User: The target is a response regulator from Bacteroidota, possibly just one domain of it.

Target sequence: MKKIAVLDDDLVVLEILEVALGNLYEVKLFDHPNKLISYLDNELPDLIVMDYLLHEKNGDLISKQIKENPVTNHIPIIMFSASILKPEIIENSKCDAYIAKPFDLAELENTIAHHLQNHS

Starting binder: MSSRRLSRRTRAFVAEVRELLEGKEPNEAFFAALKFLDEEDSRDPEIKADYRELMGRLKEILKEQQ

This is the structural model for those sequences.
Amino acid sequence: MKKIAVLDDDLVVLEILEVALGNLYEVKLFDHPNKLISYLDNELPDLIVMDYLLHEKNGDLISKQIKENPVTNHIPIIMFSASILKPEIIENSKCDAYIAKPFDLAELENTIAHHLQNHS
Amino acid sequence: MSSRRLSRRTRAFVAEVRELLEGKEPNEAFFAALKFLDEEDSRDPEIKADYRELMGRLKEILKEQQ
Repeated sequence: MKKIAVLDDDLVVLEILEVALGNLYEVKLFDHPNKLISYLDNELPDLIVMDYLLHEKNGDLISKQIKENPVTNHIPIIMFSASILKPEIIENSKCDAYIAKPFDLAELENTIAHHLQNHS
Repeated sequence: MSSRRLSRRTRAFVAEVRELLEGKEPNEAFFAALKFLDEEDSRDPEIKADYRELMGRLKEILKEQQ
């Protein structure tokens, strides 16, 4: 079973995504970037889903950090945000996909399956 | 006795999400919930209680449909 890490500071969103994805994947939830980074020191998920707007940090910087680390740079990253991001922010994040909020669960699930298929 | 009146906008949101959940439309309910989280009223304690109830129902529907 593929492992998905989800980073969002909204606990309700995390809980819904755990249920929605948990039938197909092992889901690990993180409400803070530091917890995700610490997790990556010990375990590697098959894919990461993260919100761009996090309380103290922007997800593009976290995405870039993960992609610049040779141990974790192979992990596909899907980033979502409520705002239209400038192209250079998306490009510099090195994320593999970007989804605008609001999104429905089917759009997220299809994007995950697509990127797991390409990176398996 | 405290006021239990929710704003008209918040009542319309709660009714919309509840109707979607009764129709077993969890994707649309989730979409509507994401829109609500951007609203200032989402921080009201009474509204948070309704939100938690509705999202609990959404989780149950998602489990049933899997």

All structures and binding changes here come from computer prediction, not from the lab.

How do the binder replacements N27H, L34I and L62M affect the predicted favourability of binding?

Expert: It goes down. N27 and L34 sit in the binder's second helix and L62 in its third. Neither the start nor this variant has a reliable placement on the target, so contacts cannot explain the drop.

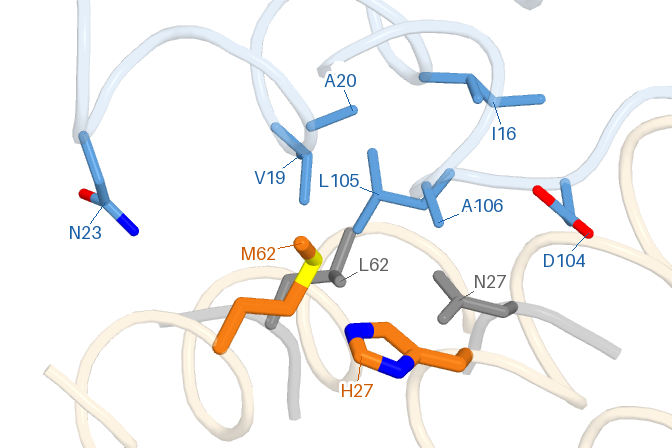
L62M and N27H near the target's V19, N23 and L105, with old side chains gray, new ones orange and target residues blue. Each close-up shows one of several predicted models, with close polar atoms joined by dashes; the description keeps to bonds found in a majority of the models.

User: What is the impact of K59E, L62Y and K63R on binding strength?

Expert: Predicted strength decreases. These third-helix replacements reverse a charge, add an aromatic ring and exchange one base for another, but the binding position stays unresolved. The start remains the best design so far.

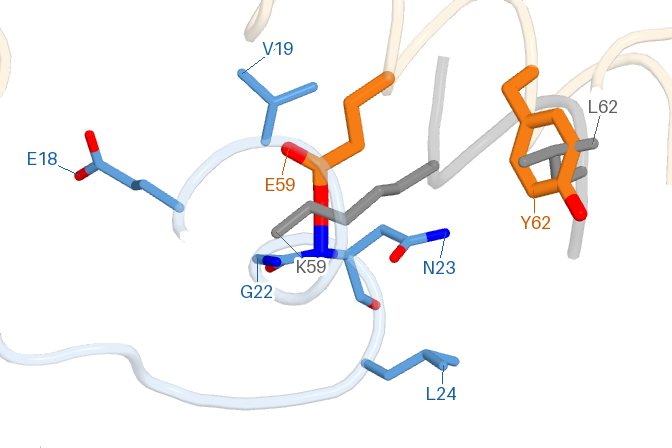
K59E and L62Y near the target's E18, V19 and N23, with the old binder overlaid on the new pose.

User: Gain, loss or no change from Y51E, L62F and K63E?

Expert: A predicted loss. The third helix becomes more acidic, again with no dependable contacts to interpret.

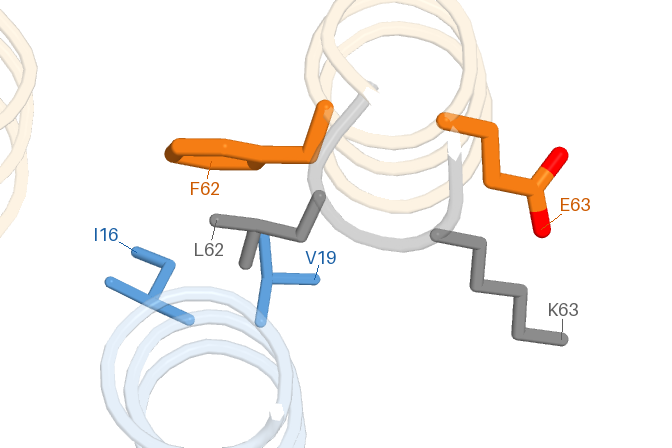
L62F and K63E near the target's I16 and V19, with the old binder overlaid on the new pose.

User: With F31A, L34Q and L58I, is binding increased, decreased or unchanged?

Expert: Increased, in the prediction, and a defined interface appears. A31 lies against the target's D104, and I58 meets its I16. Q34 rests against the target's P102 and F103 and hydrogen-bonds to the F103 backbone, which leucine's side chain cannot do. The smaller alanine may also let the helix approach this loop, though the contributions cannot be separated. All three are carried forward.

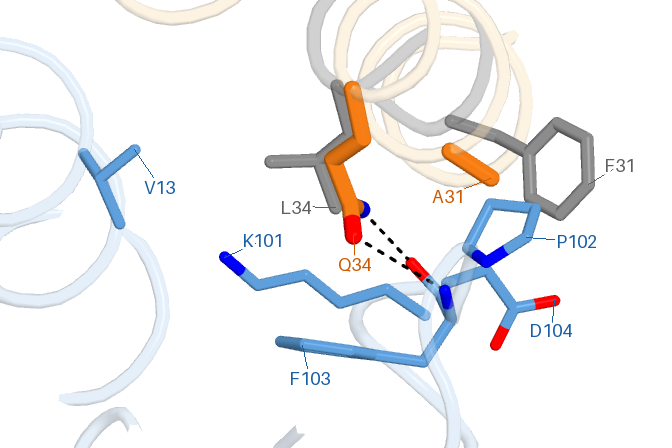
L34Q and F31A beside the target's P102, F103 and D104.

User: Would the A31G, Y51M, Q66S variant bind better or worse than the best design so far?

Expert: Far worse, by prediction, with no settled position. Glycine removes the methyl group that met the target's D104, and methionine lacks the hydroxyl with which Y51 can hydrogen-bond to the target's D10. Serine may be too short to replace terminal Q66's bonds to the target's N23 and V19 backbone.

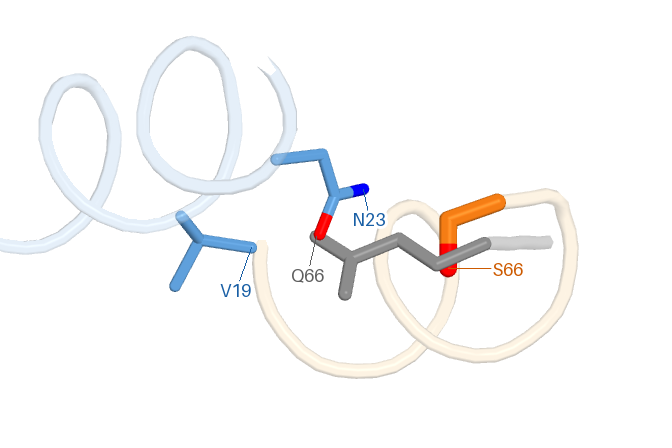
Q66S beside the target's V19 and N23.

User: How do A31L, I58M and Q66W affect the favourability of binding?

Expert: It falls sharply in the model, and the placement becomes uncertain. Leucine may crowd the target's D104, methionine changes the shape facing its I16, and tryptophan lacks Q66's amide. Any of these could be responsible.

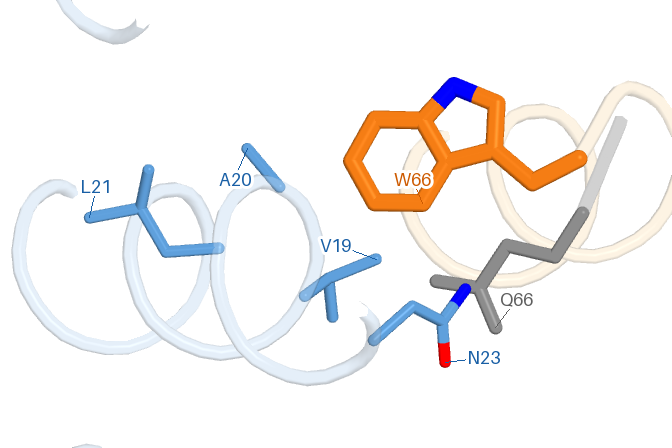
Q66W near the target's V19, A20 and N23.

User: What is the impact of L37M and K59R?

Expert: Predicted strength is about the same. L37 only grazes the target's D10, and M37 finds no lasting partner. R59 preserves the lysine's salt bridge to the target's E15, though its V19 contact disappears, as does Q66's packing against the target's N23. Either base seems to serve here. Neither replacement is kept.

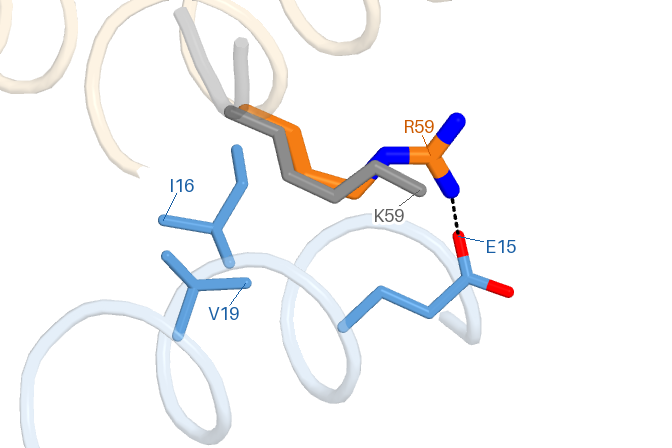
K59R beside the target's E15, I16 and V19.

User: Gain, loss or no change from N27D, F30I and K63N?

Expert: A large predicted loss, with no reliable docking. N27 was touching the target's L105, and K63 its V19. F30 was nestled among the target's I16, F103 and L105, a hydrophobic patch that isoleucine may fill less well than a broad ring.

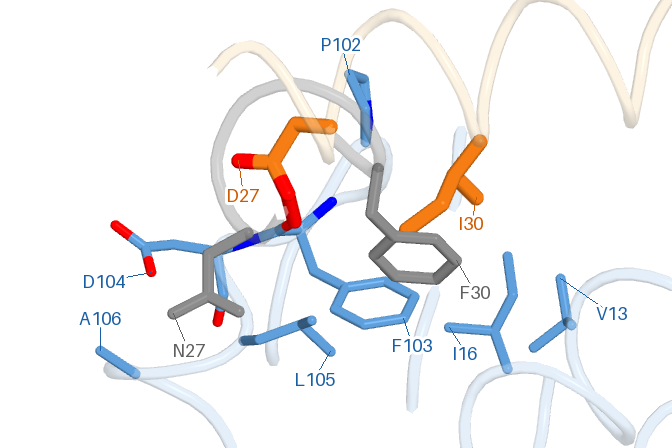
F30I and N27D near the target's I16, F103 and L105.

User: How would you classify binding with F30S, Y51I and K63A?

Expert: Greatly decreased in the model, which no longer places the binder with confidence. Serine probably leaves F30's hydrophobic patch unfilled, isoleucine cannot form Y51's hydrogen bond to the target's D10, and alanine has less reach toward its V19.

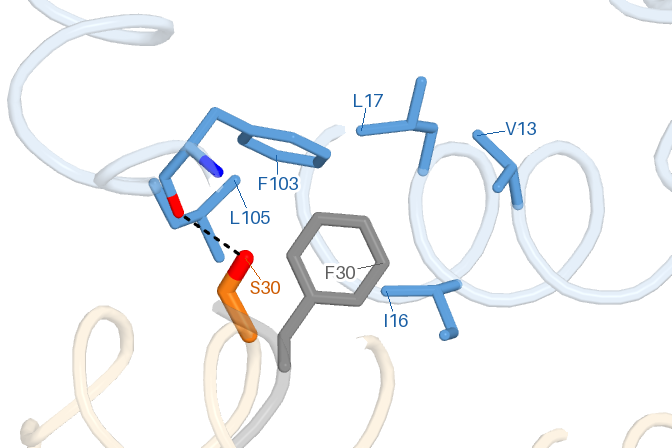
F30S near the target's I16, F103 and L105.

User: Would Q34I, L62E and K63A bind better or worse?

Expert: Much worse, as predicted, with no clear binding position. Isoleucine gives up Q34's hydrogen bond to the target's F103 backbone, and K63 is again shortened. Glutamate puts a charge where L62 met the target's L105, probably a poor match.

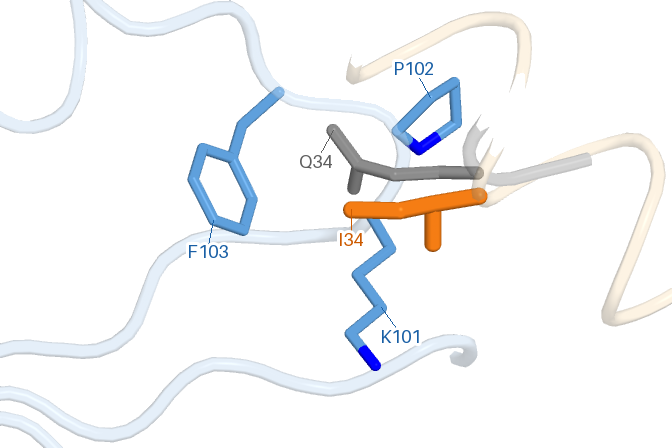
Q34I near the target's P102 and F103, with the variant overlaid on the earlier pose.

User: What happens to the favourability of binding with F30K, Q34M and K59V?

Expert: It is predicted to drop steeply, and the interface is no longer defined. Lysine brings charge to F30's hydrophobic site, methionine lacks Q34's hydrogen-bonding amide, and valine cannot form a salt bridge with the target's E15.

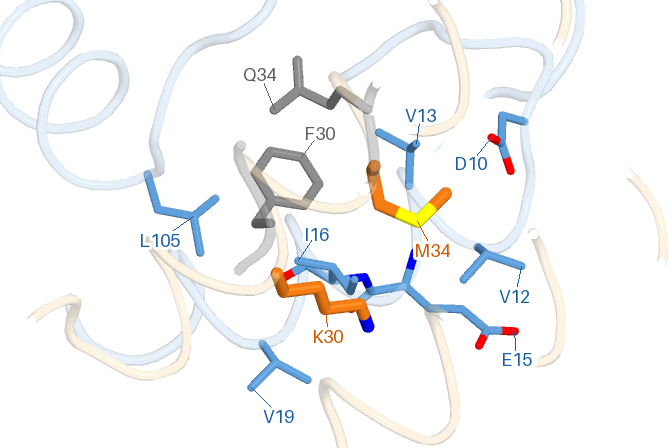
F30K and Q34M near the target's V13, I16 and L105, with the variant overlaid on the earlier pose.

User: What is the impact of D38M and R57Q?

Expert: Predicted strength increases. In the second helix, D38 only brushed the target's A82 and K101, whereas M38 settles against both and P102. Its long nonpolar chain plausibly suits these residues' hydrocarbon parts. The binder's Y51 and M55 also gain contacts with the target's V12 and V13, respectively. Position 57 has no consistent partner either way, but an indirect contribution is possible. Both replacements are carried forward.

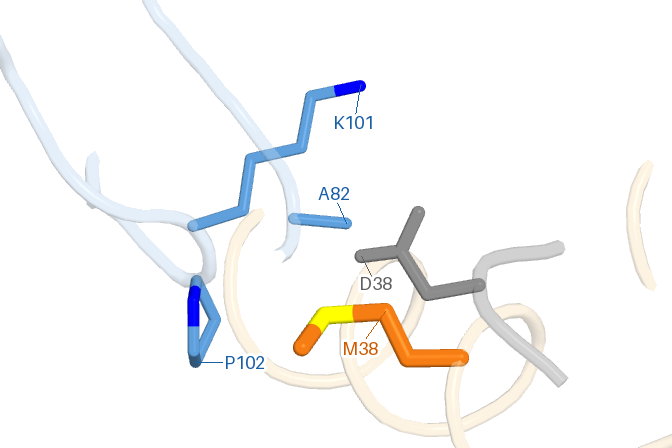
D38M beside the target's A82, K101 and P102.

User: Gain, loss or no change from N27D, K35E and Q66R?

Expert: A predicted loss, though the binder stays docked. D27 still touches the target's L105, and E35 its P102. R66 gives up glutamine's bond to the target's V19 backbone, bonding instead to its A20 backbone and forming a salt bridge with its E109. Y51 loses the target's V12. The added negative charges may suit the region around the target's D104 poorly, but the contacts do not settle the cause.

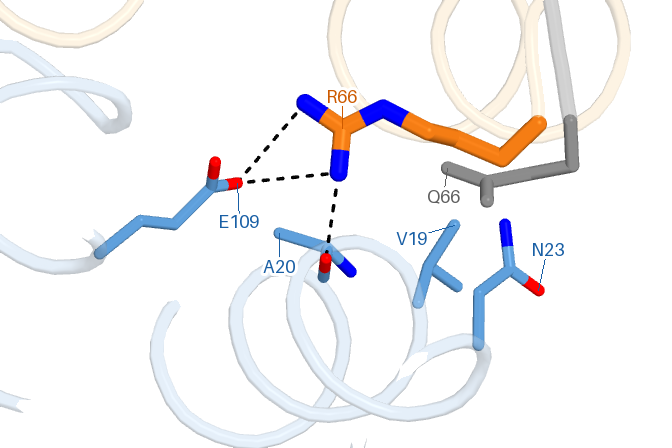
Q66R near the target's A20, N23 and E109.

User: With E28D, F30M and L37I, is binding increased, decreased or unchanged?

Expert: Sharply decreased in the prediction, with no trustworthy placement. E28 and L37 only skimmed the target's D104 and D10, so suspicion falls on F30M. Flexible methionine may not replace a flat ring against the target's I16, F103 and L105.

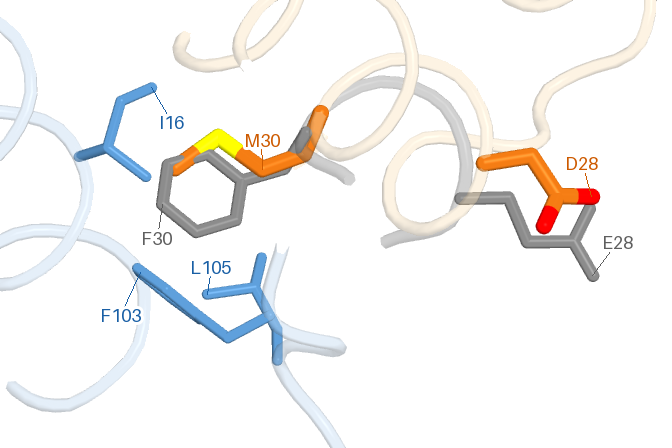
F30M and E28D near the target's I16, F103 and L105.

User: Would N27S, R52L and K63L bind better or worse?

Expert: Better, according to the model. N27 simply lay against the target's L105, while S27 hydrogen-bonds to the backbone of L105 and A106. L52 makes fuller contact with the target's V12 than arginine did, and L63 keeps lysine's contact with its V19. Uncharged leucines plausibly suit those valines. All three are kept, with the credit undivided.

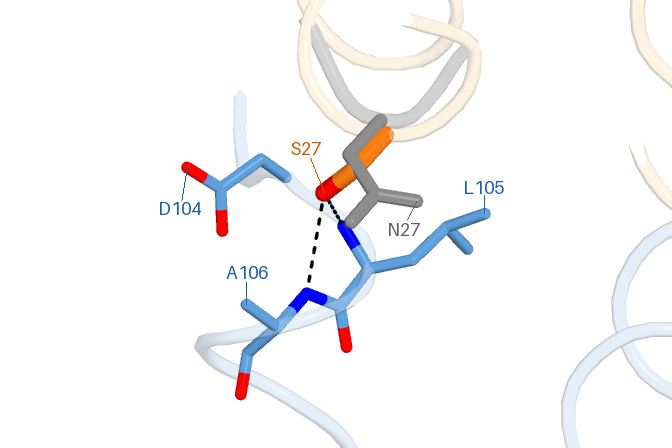
N27S beside the target's D104, L105 and A106.

User: How do Q34W, M38F and L62K affect the favourability of binding?

Expert: It goes far down in the prediction, and the docking becomes unreliable. Rigid rings may not fit where Q34 and M38 met the target's loop around P102, and lysine puts a charge beside its L105.

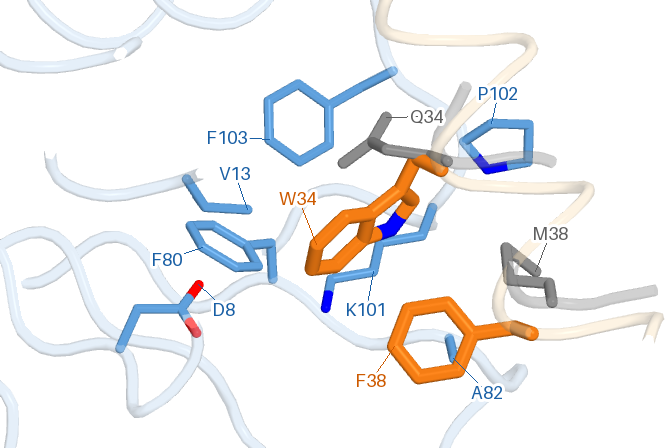
Q34W and M38F near the target's A82, P102 and F103, with the variant overlaid on the earlier pose.

User: What is the impact of E19R, A31K and L63K?

Expert: Predicted strength decreases greatly, with no definite binding position. The binder's E19, in its first helix, had no regular target contact, and earlier designs docked with K63. That points tentatively to A31K, which may be too long for alanine's place against the target's F103 and D104.

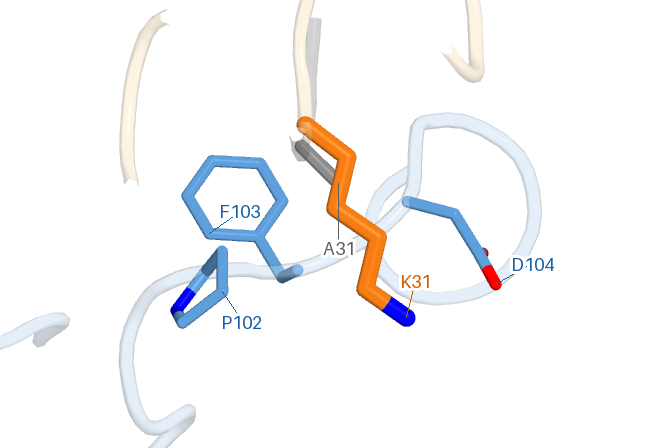
A31K beside the target's P102, F103 and D104.

User: Which design is best overall?

Expert: The one carrying N27S, F31A, L34Q, D38M, R52L, R57Q, L58I and K63L. It has a confidently modelled interface and is predicted to bind far better than the start.

Final binder: MSSRRLSRRTRAFVAEVRELLEGKEPSEAFAAAQKFLMEEDSRDPEIKADYLELMGQIKEILLEQQ

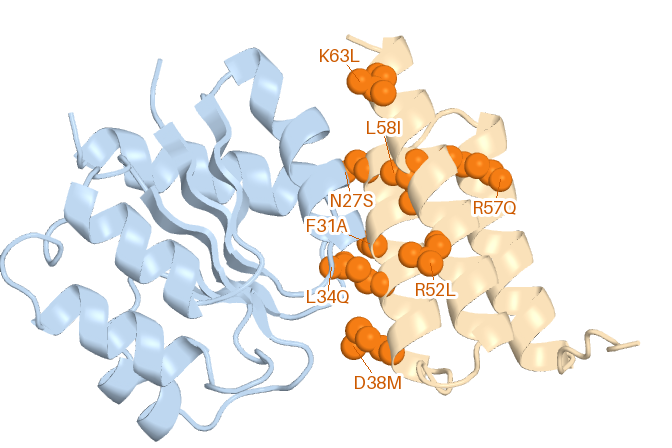
The whole final complex, with the target pale blue, the binder pale orange and side chains that differ from the start as orange spheres.

User: What does this target want from a binder?

Expert: The predictions favor two helices covering a hydrophobic surface, with hydrogen bonds around it. Replacements always came in groups, so individual preferences are inferences.

The binder's second helix does best with aromatic F30 against the target's I16, F103 and L105, small A31 beside its D104, and flexible, nonpolar M38 by its A82, K101 and P102. S27 and Q34 supply hydrogen bonds to the target's backbone.

On the third helix, the predictions favor nonpolar L52, M55, I58, L62 and L63 along the target's V12, V13, I16, V19 and L105. Polar partners complete the interface: Y51 for the target's D10, lysine or arginine at 59 for its E15, and terminal Q66 for its V19 backbone and N23.

The predictions argue against replacing F30, putting glycine or anything bulky at 31, removing the amide at 34, or placing a charge at 62. An extra salt bridge does not guarantee a predicted gain.